# Designing a nanobody against ribonuclease P protein

The target, the protein component of ribonuclease P or a domain of it: MRVRSGKHFERAYRQGSRARAEQLLVVAMENGLGTTRLGLSVGKRIWKHAHRRNRVRRVFREAFRLTYQDLPEGVDLILIPASSQLEPDLEQVKRELVMLAHKAHQRLLQKQAESEDPA

The starting nanobody, or binder: QVQLVESGGGLVQAGGSLRLSCAASGRTLSDFSMGWFRQAPGKEREFVAAITRRHGFTYYADSVKGRFTISRDNAKNTVYLQMNSLKPEDTAVYYCAANERGFIGDYPNGYYYWGQGTQVTVSS

Here is the predicted structure of the unmutated complex.
Amino acid sequence: MRVRSGKHFERAYRQGSRARAEQLLVVAMENGLGTTRLGLSVGKRIWKHAHRRNRVRRVFREAFRLTYQDLPEGVDLILIPASSQLEPDLEQVKRELVMLAHKAHQRLLQKQAESEDPA
Amino acid sequence: QVQLVESGGGLVQAGGSLRLSCAASGRTLSDFSMGWFRQAPGKEREFVAAITRRHGFTYYADSVKGRFTISRDNAKNTVYLQMNSLKPEDTAVYYCAANERGFIGDYPNGYYYWGQGTQVTVSS
Repeated sequence: MRVRSGKHFERAYRQGSRARAEQLLVVAMENGLGTTRLGLSVGKRIWKHAHRRNRVRRVFREAFRLTYQDLPEGVDLILIPASSQLEPDLEQVKRELVMLAHKAHQRLLQKQAESEDPA
Repeated sequence: QVQLVESGGGLVQAGGSLRLSCAASGRTLSDFSMGWFRQAPGKEREFVAAITRRHGFTYYADSVKGRFTISRDNAKNTVYLQMNSLKPEDTAVYYCAANERGFIGDYPNGYYYWGQGTQVTVSS
């Protein structure tokens, strides 16, 4: 059994910074790469109907693809539905993703600046 | 590289309006995230508004939400700040800022290019 993706999400939740809006929660963590990567947290435990789960994933992936050039560089972005009953709207998800990714990344940078000032 | 020049500042009565312009030269603004900051005497430079380079999503400081609007006109290579319902506490030098890597936020050190500023004075 492989647990590498679960460990990645757990690390992002512990060490990352987050922001939330109506349809979307975004967790951001720097990845040290020249690219920005997508993670989706839409699991079967909460999202029991496969067609609804797959629709949420599809809309979130499409939003990421279509907004990539407005997203912060060099981060992993974990996208999480804001509620278990979300009926995602692509244009609203796109707008929220861009704003939330920058807000979460800004919070991450502020958190890192504070830890680089040792007492 | 890119040079930014603000204009449109001046003296205005409380409740009035001004529109600031930030004209860019040397490079096309279509690939920049843009922001406005302001600095009152004896205070640190503070965030006012920002706009993303591709989709034009906007951020605002809480103190200006609903009164100020950031916009861009890529054909004129210019970013605007429409300031309505001005208050004496809006008095400051206003600076335009840009980041070619798409960074947006209320953190001044994330912006690499800055204008020289334009004075806005709001009298009561």

The site comprises the target's helical residues L66, T67, Q69, D70, K94, R95, V98, M99, H102, Q106, L109 and Q110, plus E73 in a loop. Numbering runs sequentially along each chain, without an antibody scheme.

All structures and binding effects here are computed judgments of a modelled interface, not measurements. Each trial makes substitutions in the parent, the best binder so far.

## Trial 1

Problem: The starting binder has no reliable pose, so the contacts of its CDR2 residue H55 are unknown. How does H55->T affect the predicted favourability of binding?

Solution: It rises sharply, and the variant becomes the parent. T55 rests against target T67 and D70, hydrogen-bonding to D70 through both backbone and side chain. A non-aromatic residue may fit here more easily than histidine's ring.

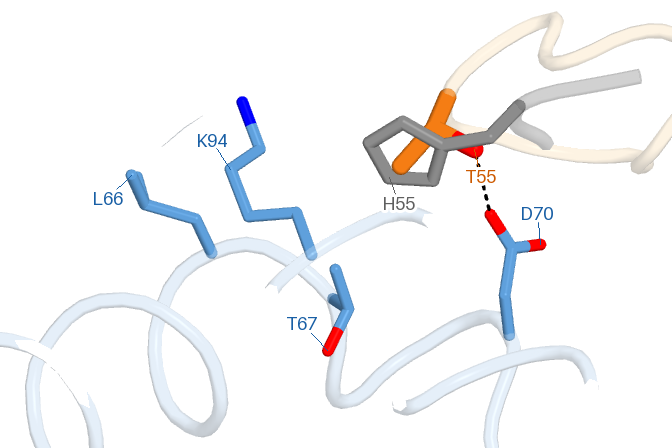
H55->T beside target T67 and D70, with the old side chain gray, the new one orange and target residues blue. Here and below, any dashes link polar atoms that lie close in one sampled model; the description keeps to bonds found in a majority of the models.

## Trial 2

Problem: Binder F57 lies against target K94 and R95, and the backbone of binder G102, in CDR3, hydrogen-bonds to target H102. Is F57->E + G102->T predicted to bind more or less avidly than the parent?

Solution: Much less avidly, so the parent stays. No dependable pose emerges. Despite its complementary charge, glutamate may poorly replace a ring against those long side chains, or threonine may crowd the backbone bond.

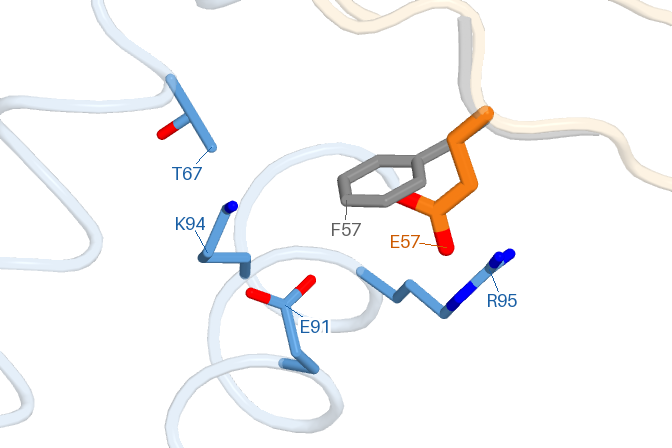
F57->E laid onto the parent's pose, near target K94 and R95.

## Trial 3

Problem: Binder T55 touches target T67 and hydrogen-bonds to D70. Is T55->L a good or bad idea for binding?

Solution: A good idea: predicted affinity rises, and L55 is carried forward. It loses the side-chain hydrogen bond but keeps the backbone one and additionally reaches target Q69. Binder F57 gains target T67, and binder F103 gains target Q106. Broader packing apparently outweighs the hydroxyl.

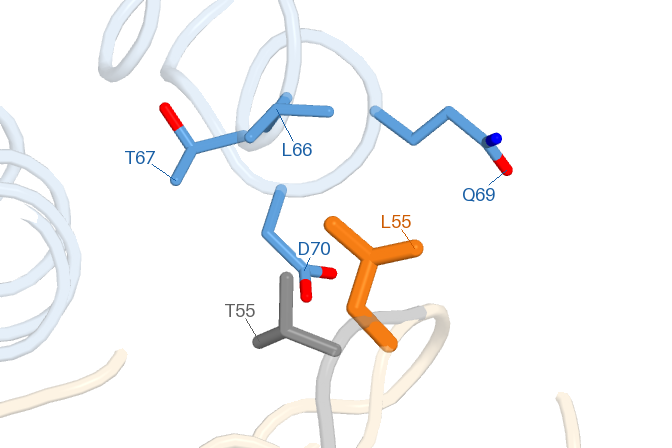
T55->L beside target T67, Q69 and D70.

## Trial 4

Problem: Binder R54 lies against target Q69 and D70. Binder Y59 covers target R95 and M99 and hydrogen-bonds to R95's backbone. What would you anticipate from R54->N + Y59->W?

Solution: A steep predicted decline, so the parent stays. N54 keeps a backbone bond to target D70 but stops packing against it, as does binder L55. W59 adds target V98 but loses the bond to R95. These losses may outweigh new contacts with target Q69 and H102, though neither substitution can be singled out.

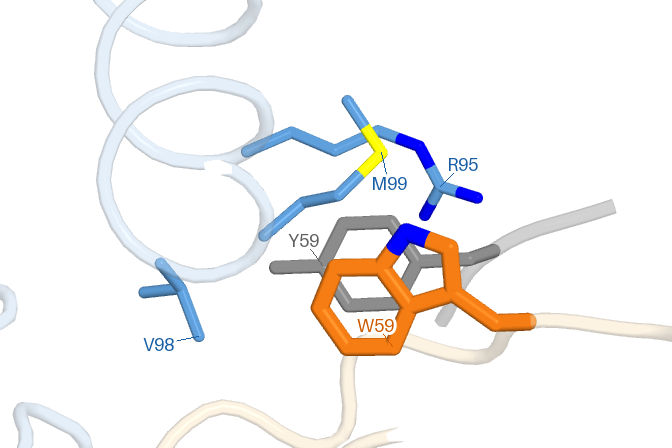
Y59->W beside target R95, V98 and M99.

## Trial 5

Problem: In the binder's CDR3, F103 rests on target Q106, while N109 has no lasting contact. How does F103->Y + N109->D affect the predicted favourability of binding?

Solution: It goes up, and both substitutions are kept. Y103 touches target H102 as well as Q106, and binder Y107 gains target Q110. D109 remains out of contact. CDR3 may sit better along this helix, but the credit cannot be divided.

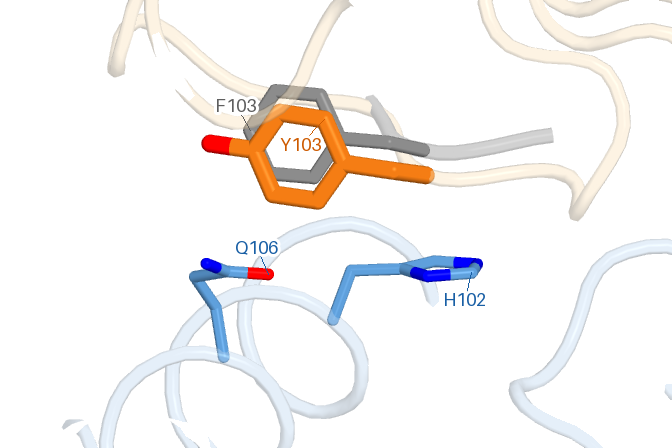
F103->Y beside target H102 and Q106.

## Trial 6

Problem: Binder F57 touches target T67, K94, R95 and V98, while binder S33 and G110 have no stable contacts. Is S33->A + F57->L + G110->R predicted to bind more or less avidly?

Solution: More avidly, and all three are carried forward. R110 lies against target Q106 and hydrogen-bonds to it, while binder Y103 loosens there. L57 retains only target R95 and V98, and A33 stays out of contact. Arginine's reach is a plausible contributor, though it is not tested alone.

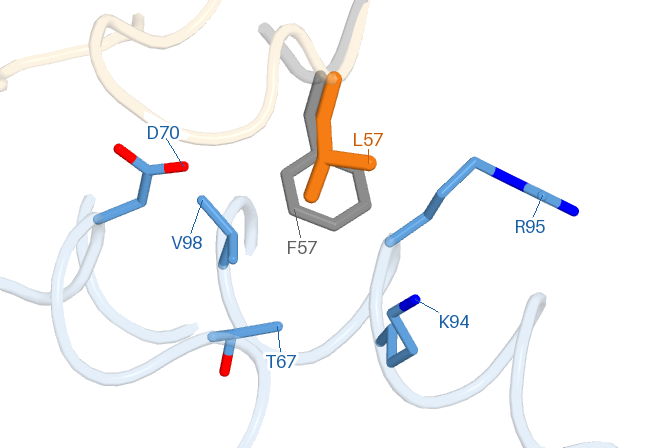
F57->L among target T67, K94, R95 and V98.

## Trial 7

Problem: Binder R53 forms a salt bridge with target E73, binder G56 grazes target D70, and binder Y107 rests on target Q106 and Q110. Is R53->Q + G56->L + Y107->T a good or bad idea?

Solution: A bad idea: predicted binding drops sharply, and the parent stays. Q53 and L56 only brush target D70, and T107 loses contact. Binder R54 stops packing against target D70, and binder G102 loses its bond to target H102. Weakening both ends of the site probably explains the drop.

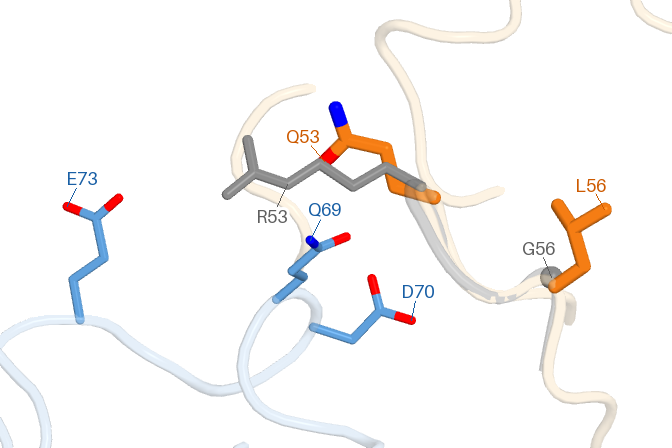
R53->Q + G56->L near target Q69, D70 and E73.

## Trial 8

Problem: Binder R53 pairs with target E73, Y59 holds target R95, V98 and M99, and Y103 grazes target H102 and Q106. What would you anticipate from R53->L + Y59->W + Y103->H?

Solution: A large predicted decline, leaving the parent in place. The binder shifts: L53 bonds to target D70 through its backbone, W59 meets target M99 and K103, and H103 meets target H105. The salt bridge and the hydrogen bonds to target R95 and Q106 disappear, suggesting that the new contacts are poor replacements.

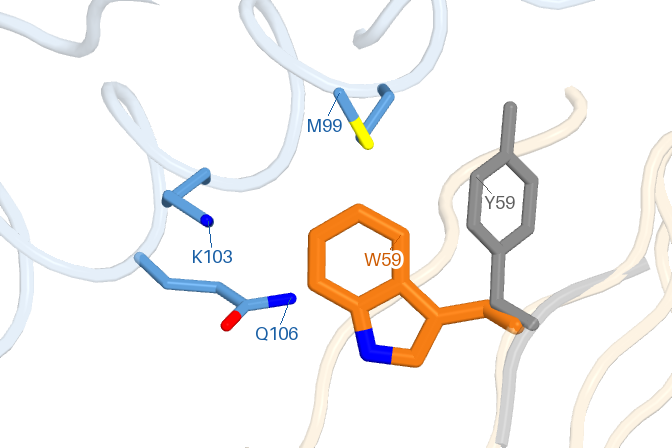
Y59->W, with the parent laid onto the new pose, near target M99, K103 and Q106.

## Trial 9

Problem: Binder T28, in CDR1, has no lasting target contact. How does T28->S affect the predicted favourability of binding?

Solution: It is essentially unaffected, and the parent stays. S28 is also out of contact, so the missing methyl group probably matters little.

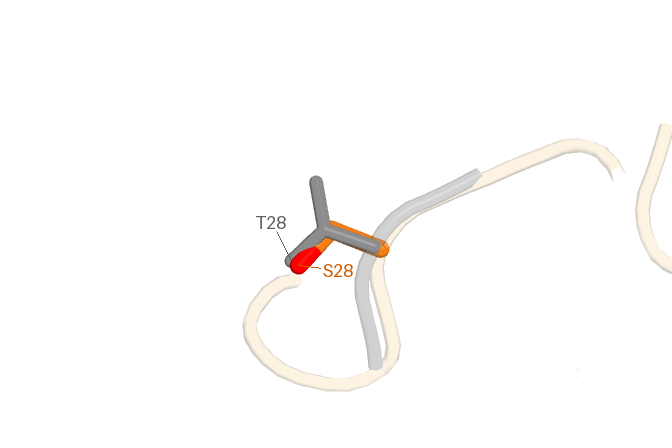
T28->S, with no target residue close enough to draw.

## Trial 10

Problem: Binder D31, in CDR1, makes no stable contact with the target. Is D31->T predicted to bind more or less avidly?

Solution: About equally avidly, so D31 remains. T31 stays clear of the target, suggesting that this charge is dispensable. Binder R53 gains a hydrogen bond to target Q69's backbone, while binder L55 stops packing against target D70.

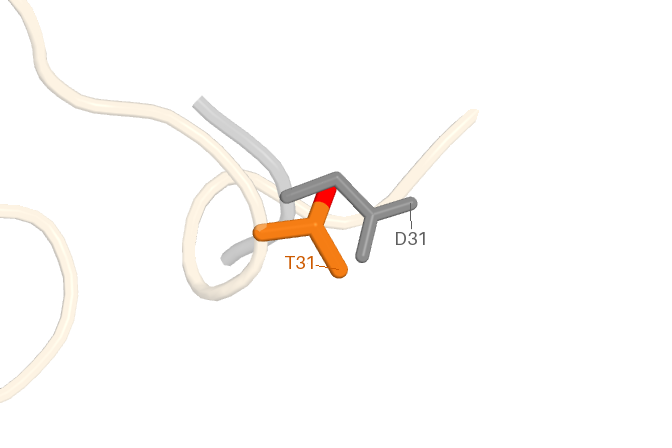
D31->T, with no target residue nearby to show.

## Trial 11

Problem: Binder E100, in CDR3, has no persistent target contact. Is E100->R a good or bad idea?

Solution: Neither, really: predicted binding holds steady, and the parent stays. R100 finds no partner either, which may be why reversing the charge is tolerated. Binder L55 again loses its packing against target D70.

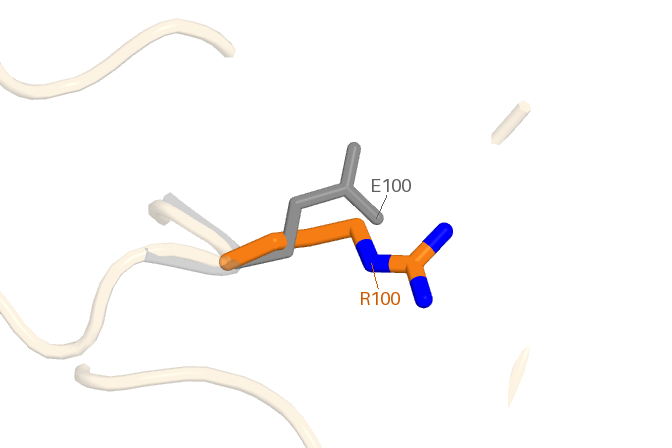
E100->R, with no target residue within drawing range.

## Trial 12

Problem: Binder Y59 covers target R95, V98 and M99 and hydrogen-bonds to R95's backbone. What would you anticipate from Y59->R?

Solution: A steep predicted decline, so Y59 stays. The pose moves, leaving R59 just brushing target Q106. Binder R53 trades target E73 for bonds to Q69 and D70, binder L57 gains target M99, and binder R110 loses target Q106. Tyrosine's flat ring and hydroxyl together probably anchor the pose, which flexible, charged arginine cannot reproduce.

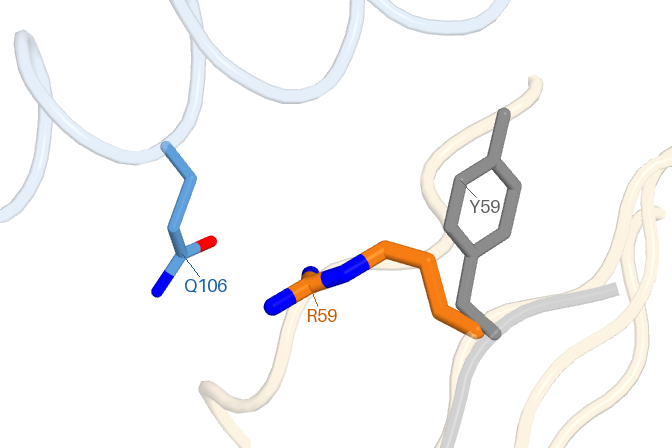
Y59->R, with the parent laid onto the new pose, near target Q106.

## Trial 13

Problem: Binder Y59 packs and hydrogen-bonds at target R95, and binder R110 does likewise at target Q106. How does Y59->N + R110->M affect the predicted favourability of binding?

Solution: It falls sharply, and the parent stays. The variant has no reliable pose. Asparagine is probably too short to replace tyrosine, and methionine lacks arginine's hydrogen-bond donors; either could contribute.

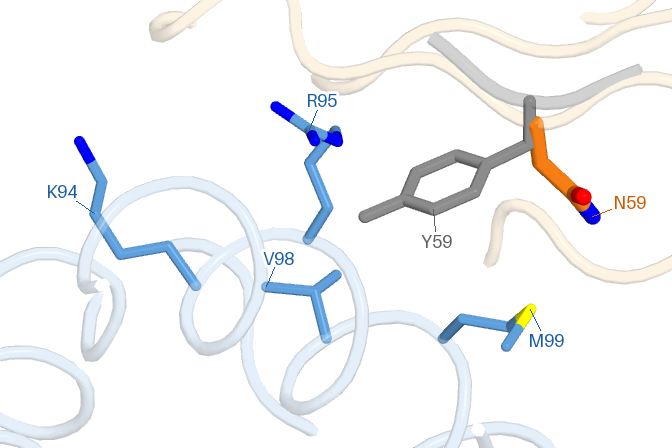
Y59->N laid onto the parent's pose, near target R95, V98 and M99.

## Trial 14

Problem: Binder Y103 lightly touches target H102 and Q106. Is Y103->H predicted to bind more or less avidly?

Solution: Less avidly, so Y103 stays. H103 grazes target H102 and H105, and binder R53 loses its salt bridge to target E73. The smaller ring may subtly alter how the binder sits, but the local contacts do not explain the decline.

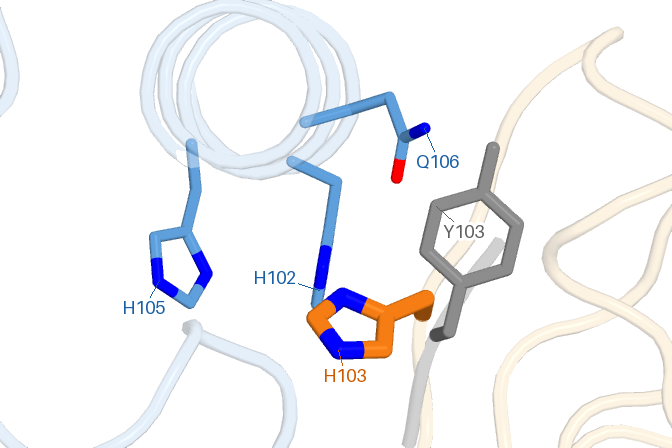
Y103->H beside target H102, H105 and Q106.

## Trial 15

Problem: Binder G56 skims target D70, L57 rests on target R95 and V98, and G102's backbone bonds to target H102. Is G56->L + L57->N + G102->M a good or bad idea?

Solution: A bad idea: predicted binding drops sharply, and the parent stays. No dependable pose remains. Bulky replacements for the glycines may crowd the interface, and asparagine removes a hydrophobic contact, but these effects cannot be separated.

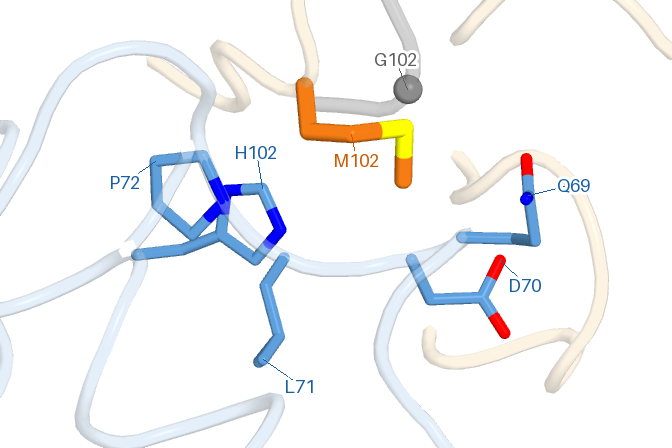
G102->M near target Q69, D70, P72 and H102.

## What this target wants

The best design comes from trial 6 and is predicted to bind far better than the start, with a confidently modelled interface. It carries S33->A + H55->L + F57->L + F103->Y + N109->D + G110->R: QVQLVESGGGLVQAGGSLRLSCAASGRTLSDFAMGWFRQAPGKEREFVAAITRRLGLTYYADSVKGRFTISRDNAKNTVYLQMNSLKPEDTAVYYCAANERGYIGDYPDRYYYWGQGTQVTVSS

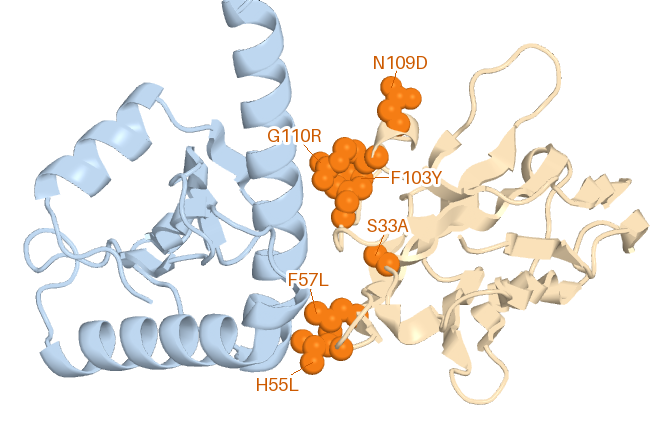
The final complex, with the target pale blue, the binder pale orange and side chains differing from the start as orange spheres.

The predictions favor a CDR2 gathered around target D70. Binder T52 hydrogen-bonds to it, as do the backbones of R54 and L55, while positively charged R53 pairs with target E73. At binder position 55, leucine's packing is preferred to threonine, and both to histidine.

Against target R95, V98 and M99, the predictions favor hydrophobic binder L57 alongside Y59, which supplies both a ring and a hydrogen bond. In CDR3, they favor binder G102 and I104 against target H102, aromatic Y107 against target Q106 and Q110, and a long hydrogen-bond donor, R110, at target Q106. Tyrosine is preferred to histidine at binder position 103.

The predictions argue against replacing binder Y59, since every variant lacking it fares much worse. They also discourage replacing binder R53, making position 57 polar or enlarging G56 and G102, although those changes occur only in combinations. The substitutions tried at binder positions 28, 31 and 100 offer no predicted gain.